Biochemist: The target is an HTH cro/C1-type domain-containing protein from Alicyclobacillaceae, possibly just one domain of it, and the binder is an 80-residue minibinder.

Target sequence: MSDLQKYLEKRLENHEFRKAWEESRLEHEVARQLIQLRMKSGLTQEQLAEKVHTKQSEIARIENGKQNISIDKLKKIAEAMGGTVDIQITSVPECQKQ

Starting binder: SMSLKEAFRELLKNEDKVFIAVDLIKDDVKEEGVTKEDLEDLLEVIDEAIERDEKKGKMAEPYVNLYKEAKKAVEERLKQ

Co-folded model of the target and the binder:
């Protein structure tokens, strides 16, 4: 286990930090994947906004991880970049239910 | 073993970890045991990330903005 991984595991033992992080984790993951797909597509935020008929500022807020995005809008943005959206909803293991 | 400075340098190079790295920095600067040297080390690492990704132009602007949030938190703590 790397020192970086040990550091992360220690920080996630703090209940308040872990709870706050998990509450925003989905928005952060969506933002991360959209940034990566856009960059691989060779598009700026402005060019992507033009493709989906919205403002650059809306793309910027989504990519900053601070905006809750609707599933409909997520699909439109991913499709504009040649991507697709697949969602998995899974049960939480019994030992992690608290 | 890896120093705190080296751990965050590695974290900020990994696009998959930028969001958690920024959140960790913003939380870590609130710790009572954090030293001026720790804060200066964090600033150095954050500035490296800003400089690296600013060279990529508008494509990497979201990452640069996240690094700047972390930098502001460190700078605010240094004033205390």
């Amino acid at each position: 286990m790397s020192d970086l991984q040990k550091y992360l595991e220690k920080r996630l033992e703090n209940h308040e930090f872990r709870k706050a992080w998990e509450e925003s984790r989905l928005e952060h993951e969506v933002a991360r994947q959209l940034i990566q797909l856009r960059m691989k597509s060779g598009l700026t935020q402005e060019q992507l906004a033009e493709k989906v008929h919205t403002k650059q500022s809306e793309i910027a807020r989504i990519e900053n991880g601070k905006q809750n995005i609707s599933i409909d809008k997520l699909k439109k943005i991913a499709e504009a970049m040649g991507g697709t959206v697949d969602i998995q909803i899974t049960s939480v293991p019994e030992c992690q239910k608290q | 073993s890896m120093s705190l400075k080296e751990a965050f340098r590695e974290l900020l190079k990994n696009e998959d970890k930028v969001f958690i790295a920024v959140d960790l920095i913003k939380d870590d600067v609130k710790e009572e045991g954090v030293t001026k040297e720790d804060l200066e080390d964090l600033l150095e690492v954050i500035d490296e990330a800003i400089e690296r990704d600013e060279k990529k132009g508008k494509m990497a602007e979201p990452y640069v903005n996240l690094y700047k949030e972390a930098k502001k938190a460190v700078e605010e703590r240094l004033k205390q």

Where do they meet?

Structural biologist: On a mostly helical surface. Binder helix 1 lies against target L4 and Y7, helix 2 runs past target R11, F17 and W21, and helix 4 meets target I35 and M39. Nothing here is measured: the structures and all effects on binding are a model's predictions.

Biochemist: What happens to a mutant with S1D, L11H and E15V?

Structural biologist: Predicted affinity falls. Binder L11, in helix 1, originally rests on target L4, while loop residues S1 and E15 only graze the target. The mutant cannot be placed reliably. A polar histidine may suit that leucine surface poorly, but the substitutions cannot be judged separately.

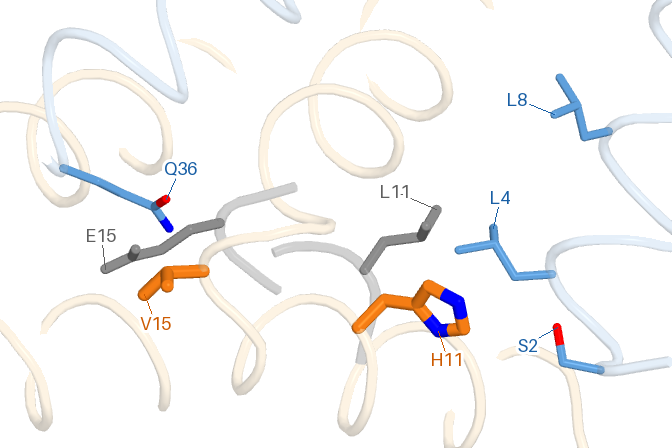
L11H and E15V near target L4, L8 and Q36, with old side chains gray, new ones orange and target residues blue. The close-ups each come from a single predicted structure, whose polar contacts are dashed; the text counts only contacts that most of the models share.

Biochemist: And D28I, in binder helix 2?

Structural biologist: The predicted effect is negative. The aspartate hydrogen-bonds to target Y7 and forms a salt bridge with target R11. Isoleucine can do neither, which may be why no dependable complex emerges in this background.

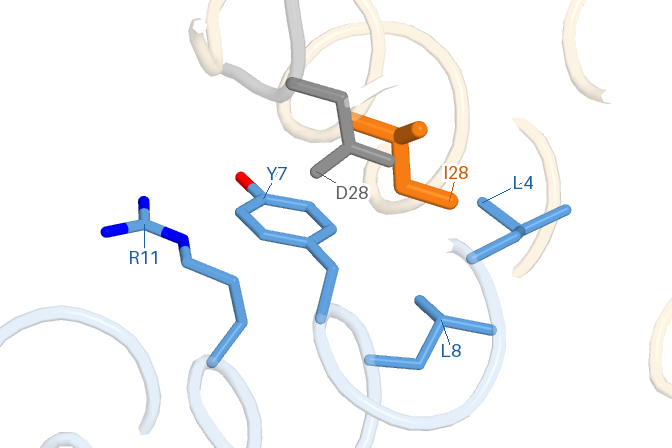
D28I beside target L4, Y7, L8 and R11.

Biochemist: What about L4I, in binder helix 1?

Structural biologist: Predicted affinity holds level. Leucine and isoleucine both lie against target Y7, so moving the branch point seems to matter little. The starting design remains the running best.

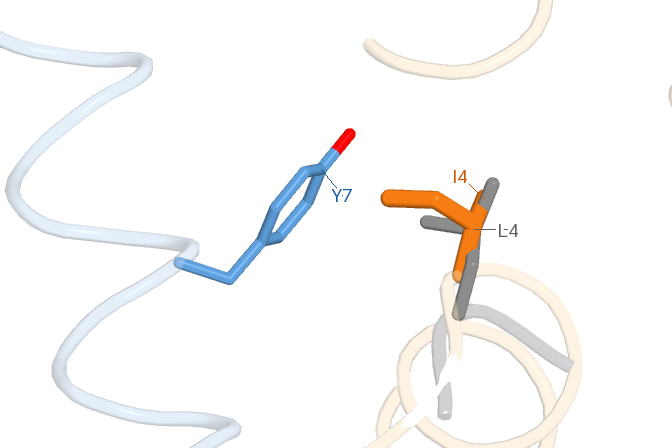
L4I next to target Y7.

Biochemist: E15K reverses a charge in a binder loop. What does that do?

Structural biologist: It is predicted to be harmless, with no benefit. Either side chain only brushes target R32 and Q36, probably too loosely for charge to count. Binder D23 also picks up a contact with target F17.

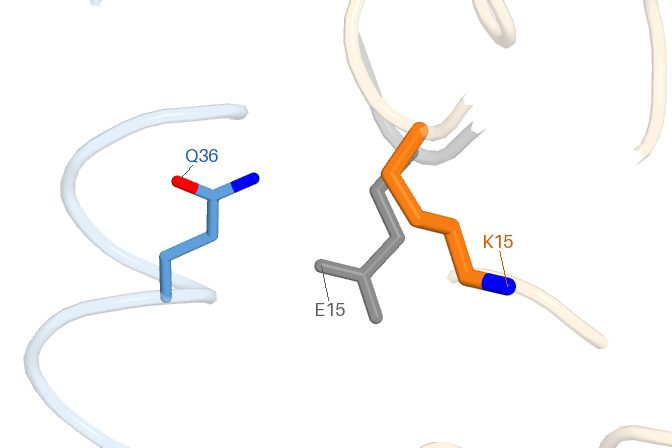
E15K near target Q36.

Biochemist: And a smaller side chain at binder position 4, L4V?

Structural biologist: Essentially no predicted change. Valine still reaches target Y7, so these aliphatic residues appear interchangeable here. Leucine stays.

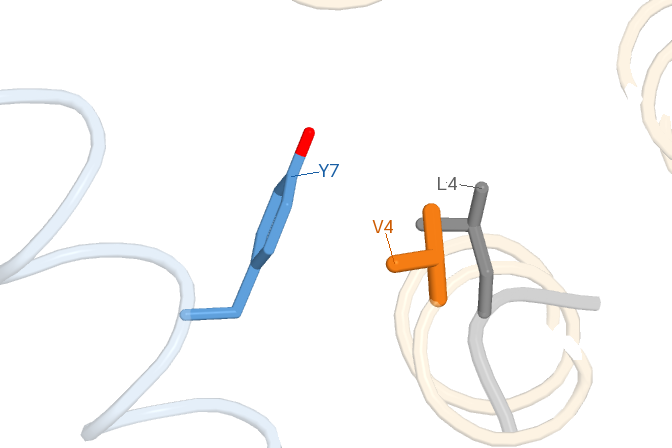
L4V next to target Y7.

Biochemist: How does D23A, in binder helix 2, fare?

Structural biologist: It brings a predicted gain. The aspartate sits against target W21, whereas alanine nestles against both W21 and F17. Covering aromatic rings with a carboxylate costs it favorable hydration, so a methyl group is plausibly the better fit. Although binder L4 loses its hold on target Y7, this mutant becomes the running best.

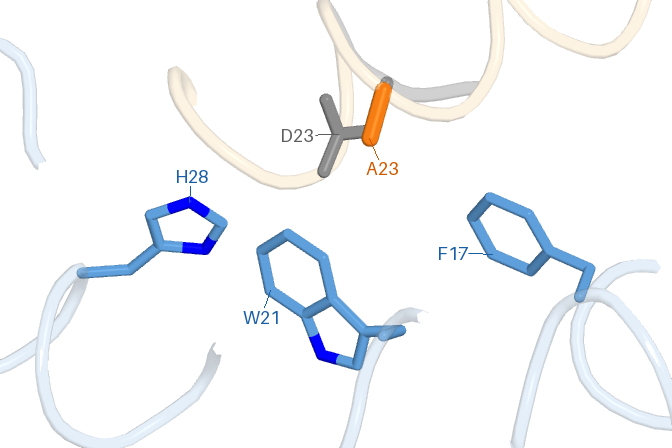
D23A among target F17, W21 and H28.

Biochemist: What if F19T, I20Y and M59Y are added together?

Structural biologist: That mutant is expected to be a much weaker binder. In helix 2, binder F19 lies among target W21, H28, A31, R32, I35 and N64, and I20 meets target L12 and W21. Loop residue M59 contacts target M39, G42, L43 and T44, with a backbone hydrogen bond to R38. No trustworthy arrangement is found for the mutant. Threonine could leave the phenylalanine's space unfilled, and the tyrosines could crowd their neighbors, but none is tested alone.

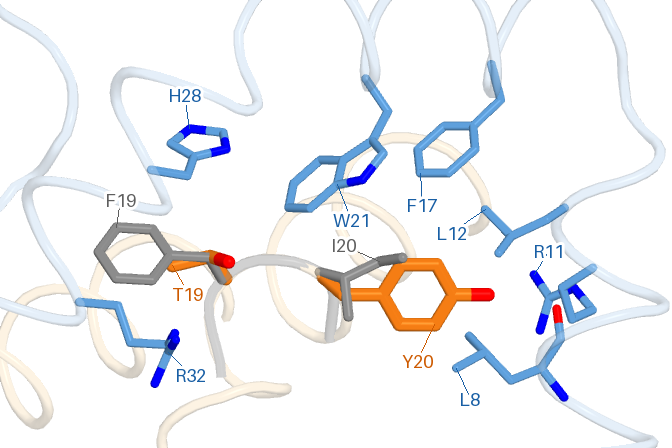
F19T and I20Y, laid onto the earlier design's pose, near target L12, F17, W21, H28 and R32.

Biochemist: And I20L by itself?

Structural biologist: The predicted effect is neutral. The side chain keeps target W21 and trades target L12 for F17, one nonpolar partner for another. Binder D28 regains its hydrogen bond to target Y7, while binder M2 and E10 slip off target L4. The substitution is not kept.

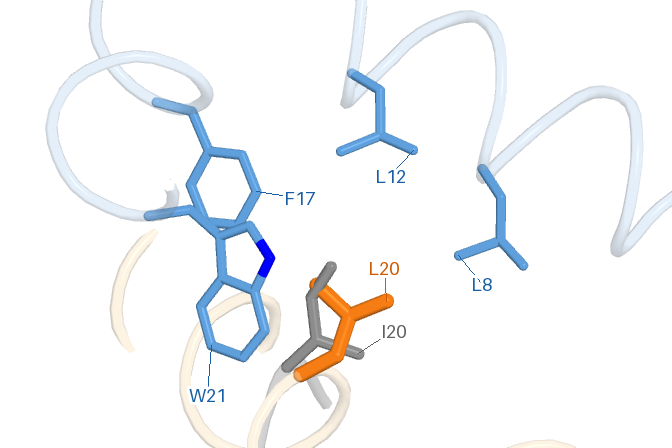
I20L among target L8, L12, F17 and W21.

Biochemist: How does D28I do with D23A in place?

Structural biologist: It is again predicted to be harmful. It removes the salt bridge to target R11, apparently without compensation, and the binder's placement becomes uncertain.

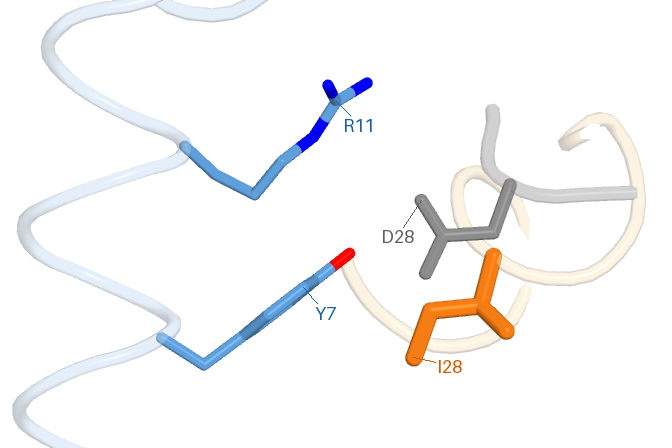
D28I beside target Y7 and R11.

Biochemist: What about F8H, in binder helix 1?

Structural biologist: Predicted affinity rises sharply, making this the running best. The contacts do not explain it, since both rings only skim target Y7 and R11. Histidine is smaller and can hydrogen-bond, which might suit those polar groups, but that is conjecture.

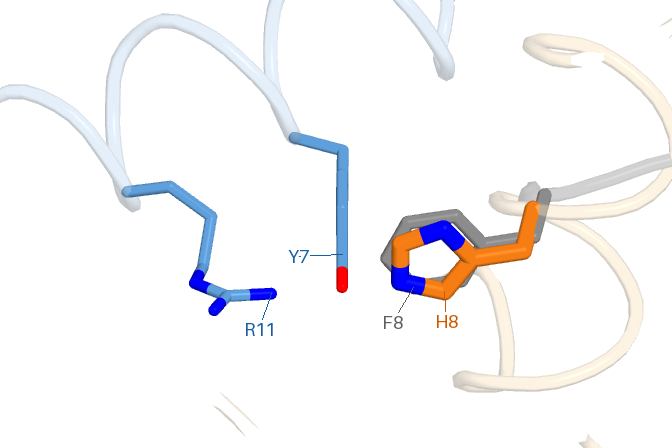
F8H near target Y7 and R11.

Biochemist: And L24M, in binder helix 2?

Structural biologist: A predicted loss, so leucine stays. It rests on target R11 and F17, with a backbone hydrogen bond to R11. Methionine reaches further, to target Y7 and L8, but that bond disappears. Elsewhere, binder L4 meets target Y7 and binder K17 meets target L8, while binder M2 leaves target L4. The wider reach may not repay the lost bond and methionine's greater flexibility.

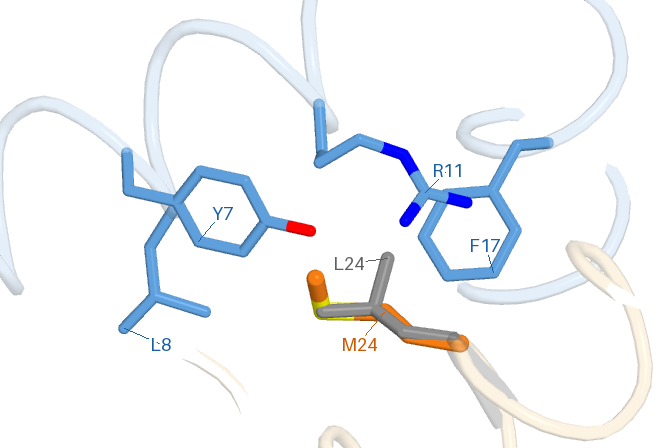
L24M among target Y7, L8, R11 and F17.

Biochemist: What does D28I do now that the binder carries both D23A and F8H?

Structural biologist: This time the predicted effect is positive, and the mutant becomes the running best. Isoleucine leans on target R11 in place of the salt bridge, and binder E31 takes over pairing with that arginine. Binder H8 now lies against target Y7 and hydrogen-bonds to it. Only F8H distinguishes this from the previous D28I mutant, so the histidine seems to let neighboring residues assume the aspartate's polar roles.

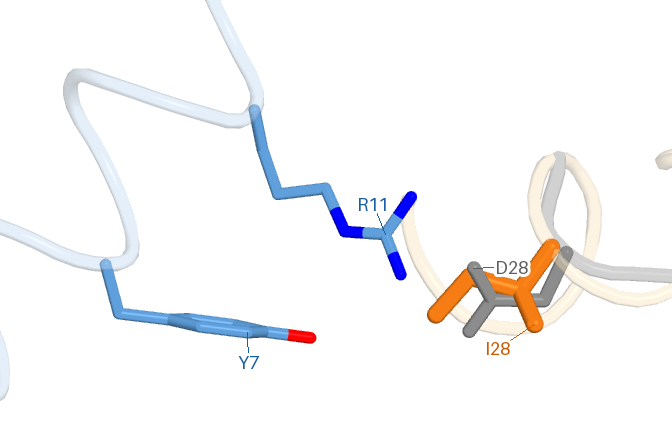
D28I with target Y7 and R11.

Biochemist: What comes of I20L, D38E and P62G together?

Structural biologist: Predicted affinity hardly moves, and none is kept. Binder L20 adds target L8 and F17 to its W21 contact, while binder position 38, in helix 3, has no lasting partner either way. In helix 4, glycine gives up proline's close fit against target I35 and E63. Neighboring binder E61 gains a salt bridge to target R38 and meets target Q45, hydrogen-bonding to its backbone, but binder M59 loses target M39. These changes may cancel.

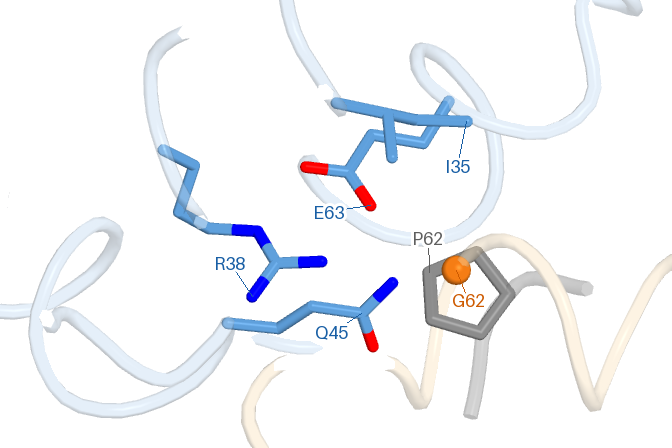
P62G near target I35, R38, Q45 and E63.

Biochemist: And L4I on the present running best?

Structural biologist: Once more, no appreciable predicted change. Both side chains now merely graze target Y7, leaving little for the swap to alter.

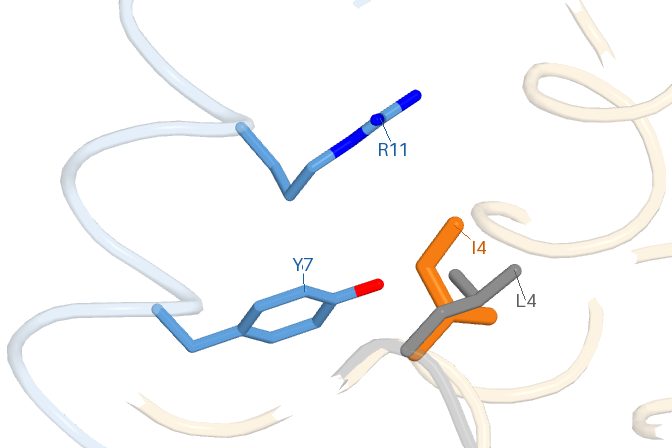
L4I near target Y7 and R11.

Biochemist: Suppose L4I comes with K26G and P62G?

Structural biologist: That mutant is expected to be a stronger binder, and all three substitutions pass into the running best. Binder I4 remains peripheral. K26G, in helix 2, removes a positive charge close to target K66. With G62, the snug proline contacts again loosen, binder M59 leaves target M39, and binder E61 engages target Q45 and its backbone. Binder Y63 also gains a hydrogen bond to target Q36. Relief of charge repulsion is a plausible contributor, but no mutant isolates K26G.

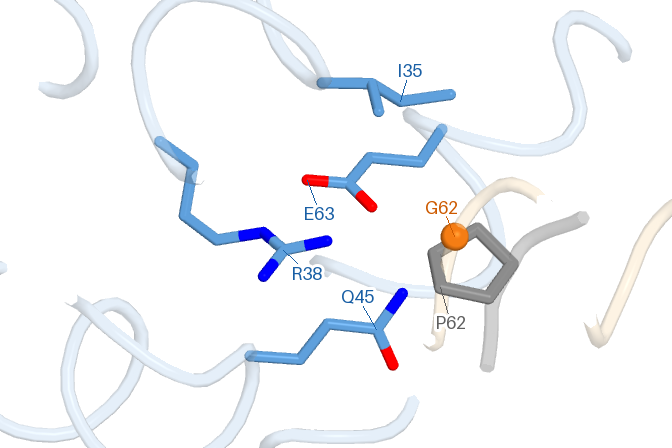
P62G with target I35, R38, Q45 and E63.

Biochemist: What about E10Q, in binder helix 1?

Structural biologist: It is predicted to be harmless but no help, so glutamate stays. The contact with target L4 becomes fainter, and since leucine offers no charge to pair with, neutralizing this residue probably matters little.

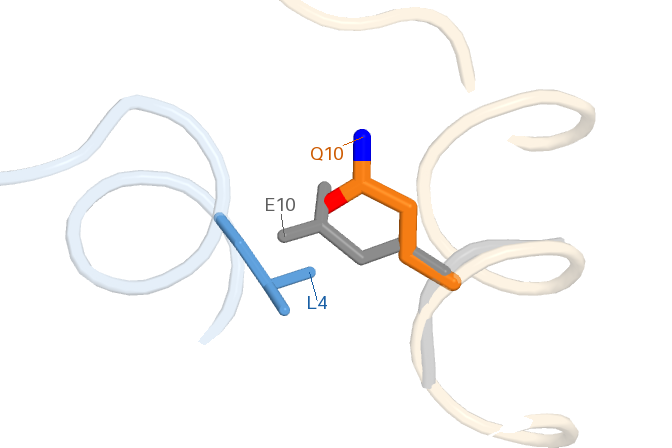
E10Q beside target L4.

Biochemist: And L11K, L24M and E31K together?

Structural biologist: A large predicted loss, and the mutant is dropped. Binder L11 had covered target L4 and L8, L24 had rested on target R11 and F17, and loop residue E31 had paired with R11. The mutant cannot be positioned with confidence. One lysine would put charge on a nonpolar patch, the other would face an arginine, and L24M was already unfavorable alone. Their shares cannot be separated.

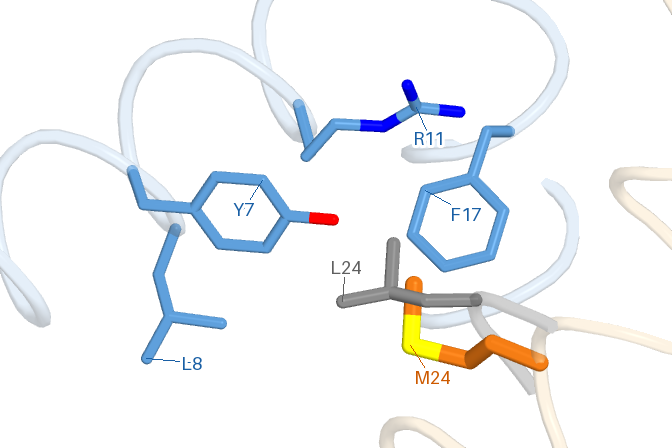
L24M, laid onto the earlier design's pose, among target Y7, L8, R11 and F17.

Biochemist: Which design comes out best overall?

Structural biologist: The one carrying L4I, F8H, D23A, K26G, D28I and P62G. It is expected to bind far more strongly than the start, and its predicted interface is confident.

Its sequence is: SMSIKEAHRELLKNEDKVFIAVALIGDIVKEEGVTKEDLEDLLEVIDEAIERDEKKGKMAEGYVNLYKEAKKAVEERLKQ

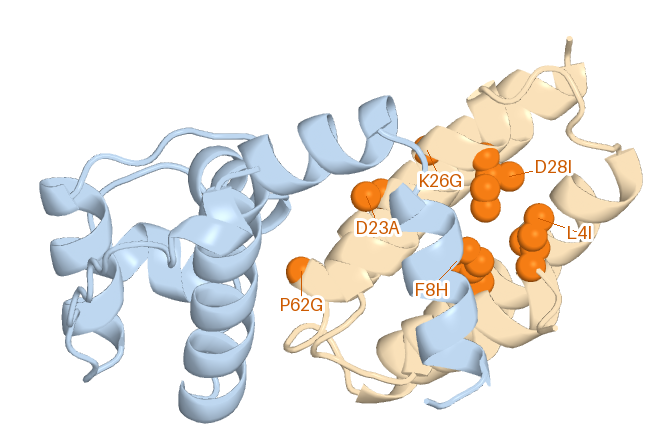
The final complex, with the target pale blue, the binder pale orange and side chains that differ from the start as orange spheres.

Biochemist: So what does this target want from a binder?

Structural biologist: The predictions favor a nonpolar core with matched polar partners around it. Binder F19 fills the space by target W21 and I35, aliphatic I20 and small A23 adjoin W21, and L24 covers target R11 and F17. Binder L11 covers target L4 and L8, M59 rests by target G42 and L43, and Y63 lies on target I35 and M39. Of these, only positions 20, 23 and 24 are probed alone.

Around that core, the predictions favor histidine at binder position 8, beside target Y7, and acidic partners for the target's basic residues: binder D27 and E31 for R11, D16 for R32, E61 for R38 and E69 for K66. Binder positions 4, 10 and 15 tolerate the substitutions tried.

The predictions argue against aspartate at 23, methionine at 24, and isoleucine at 28 unless H8 accompanies it. Less certainly, since the evidence comes from combined substitutions, they discourage shrinking F19, making position 11 polar, or placing lysine near target R11 or K66.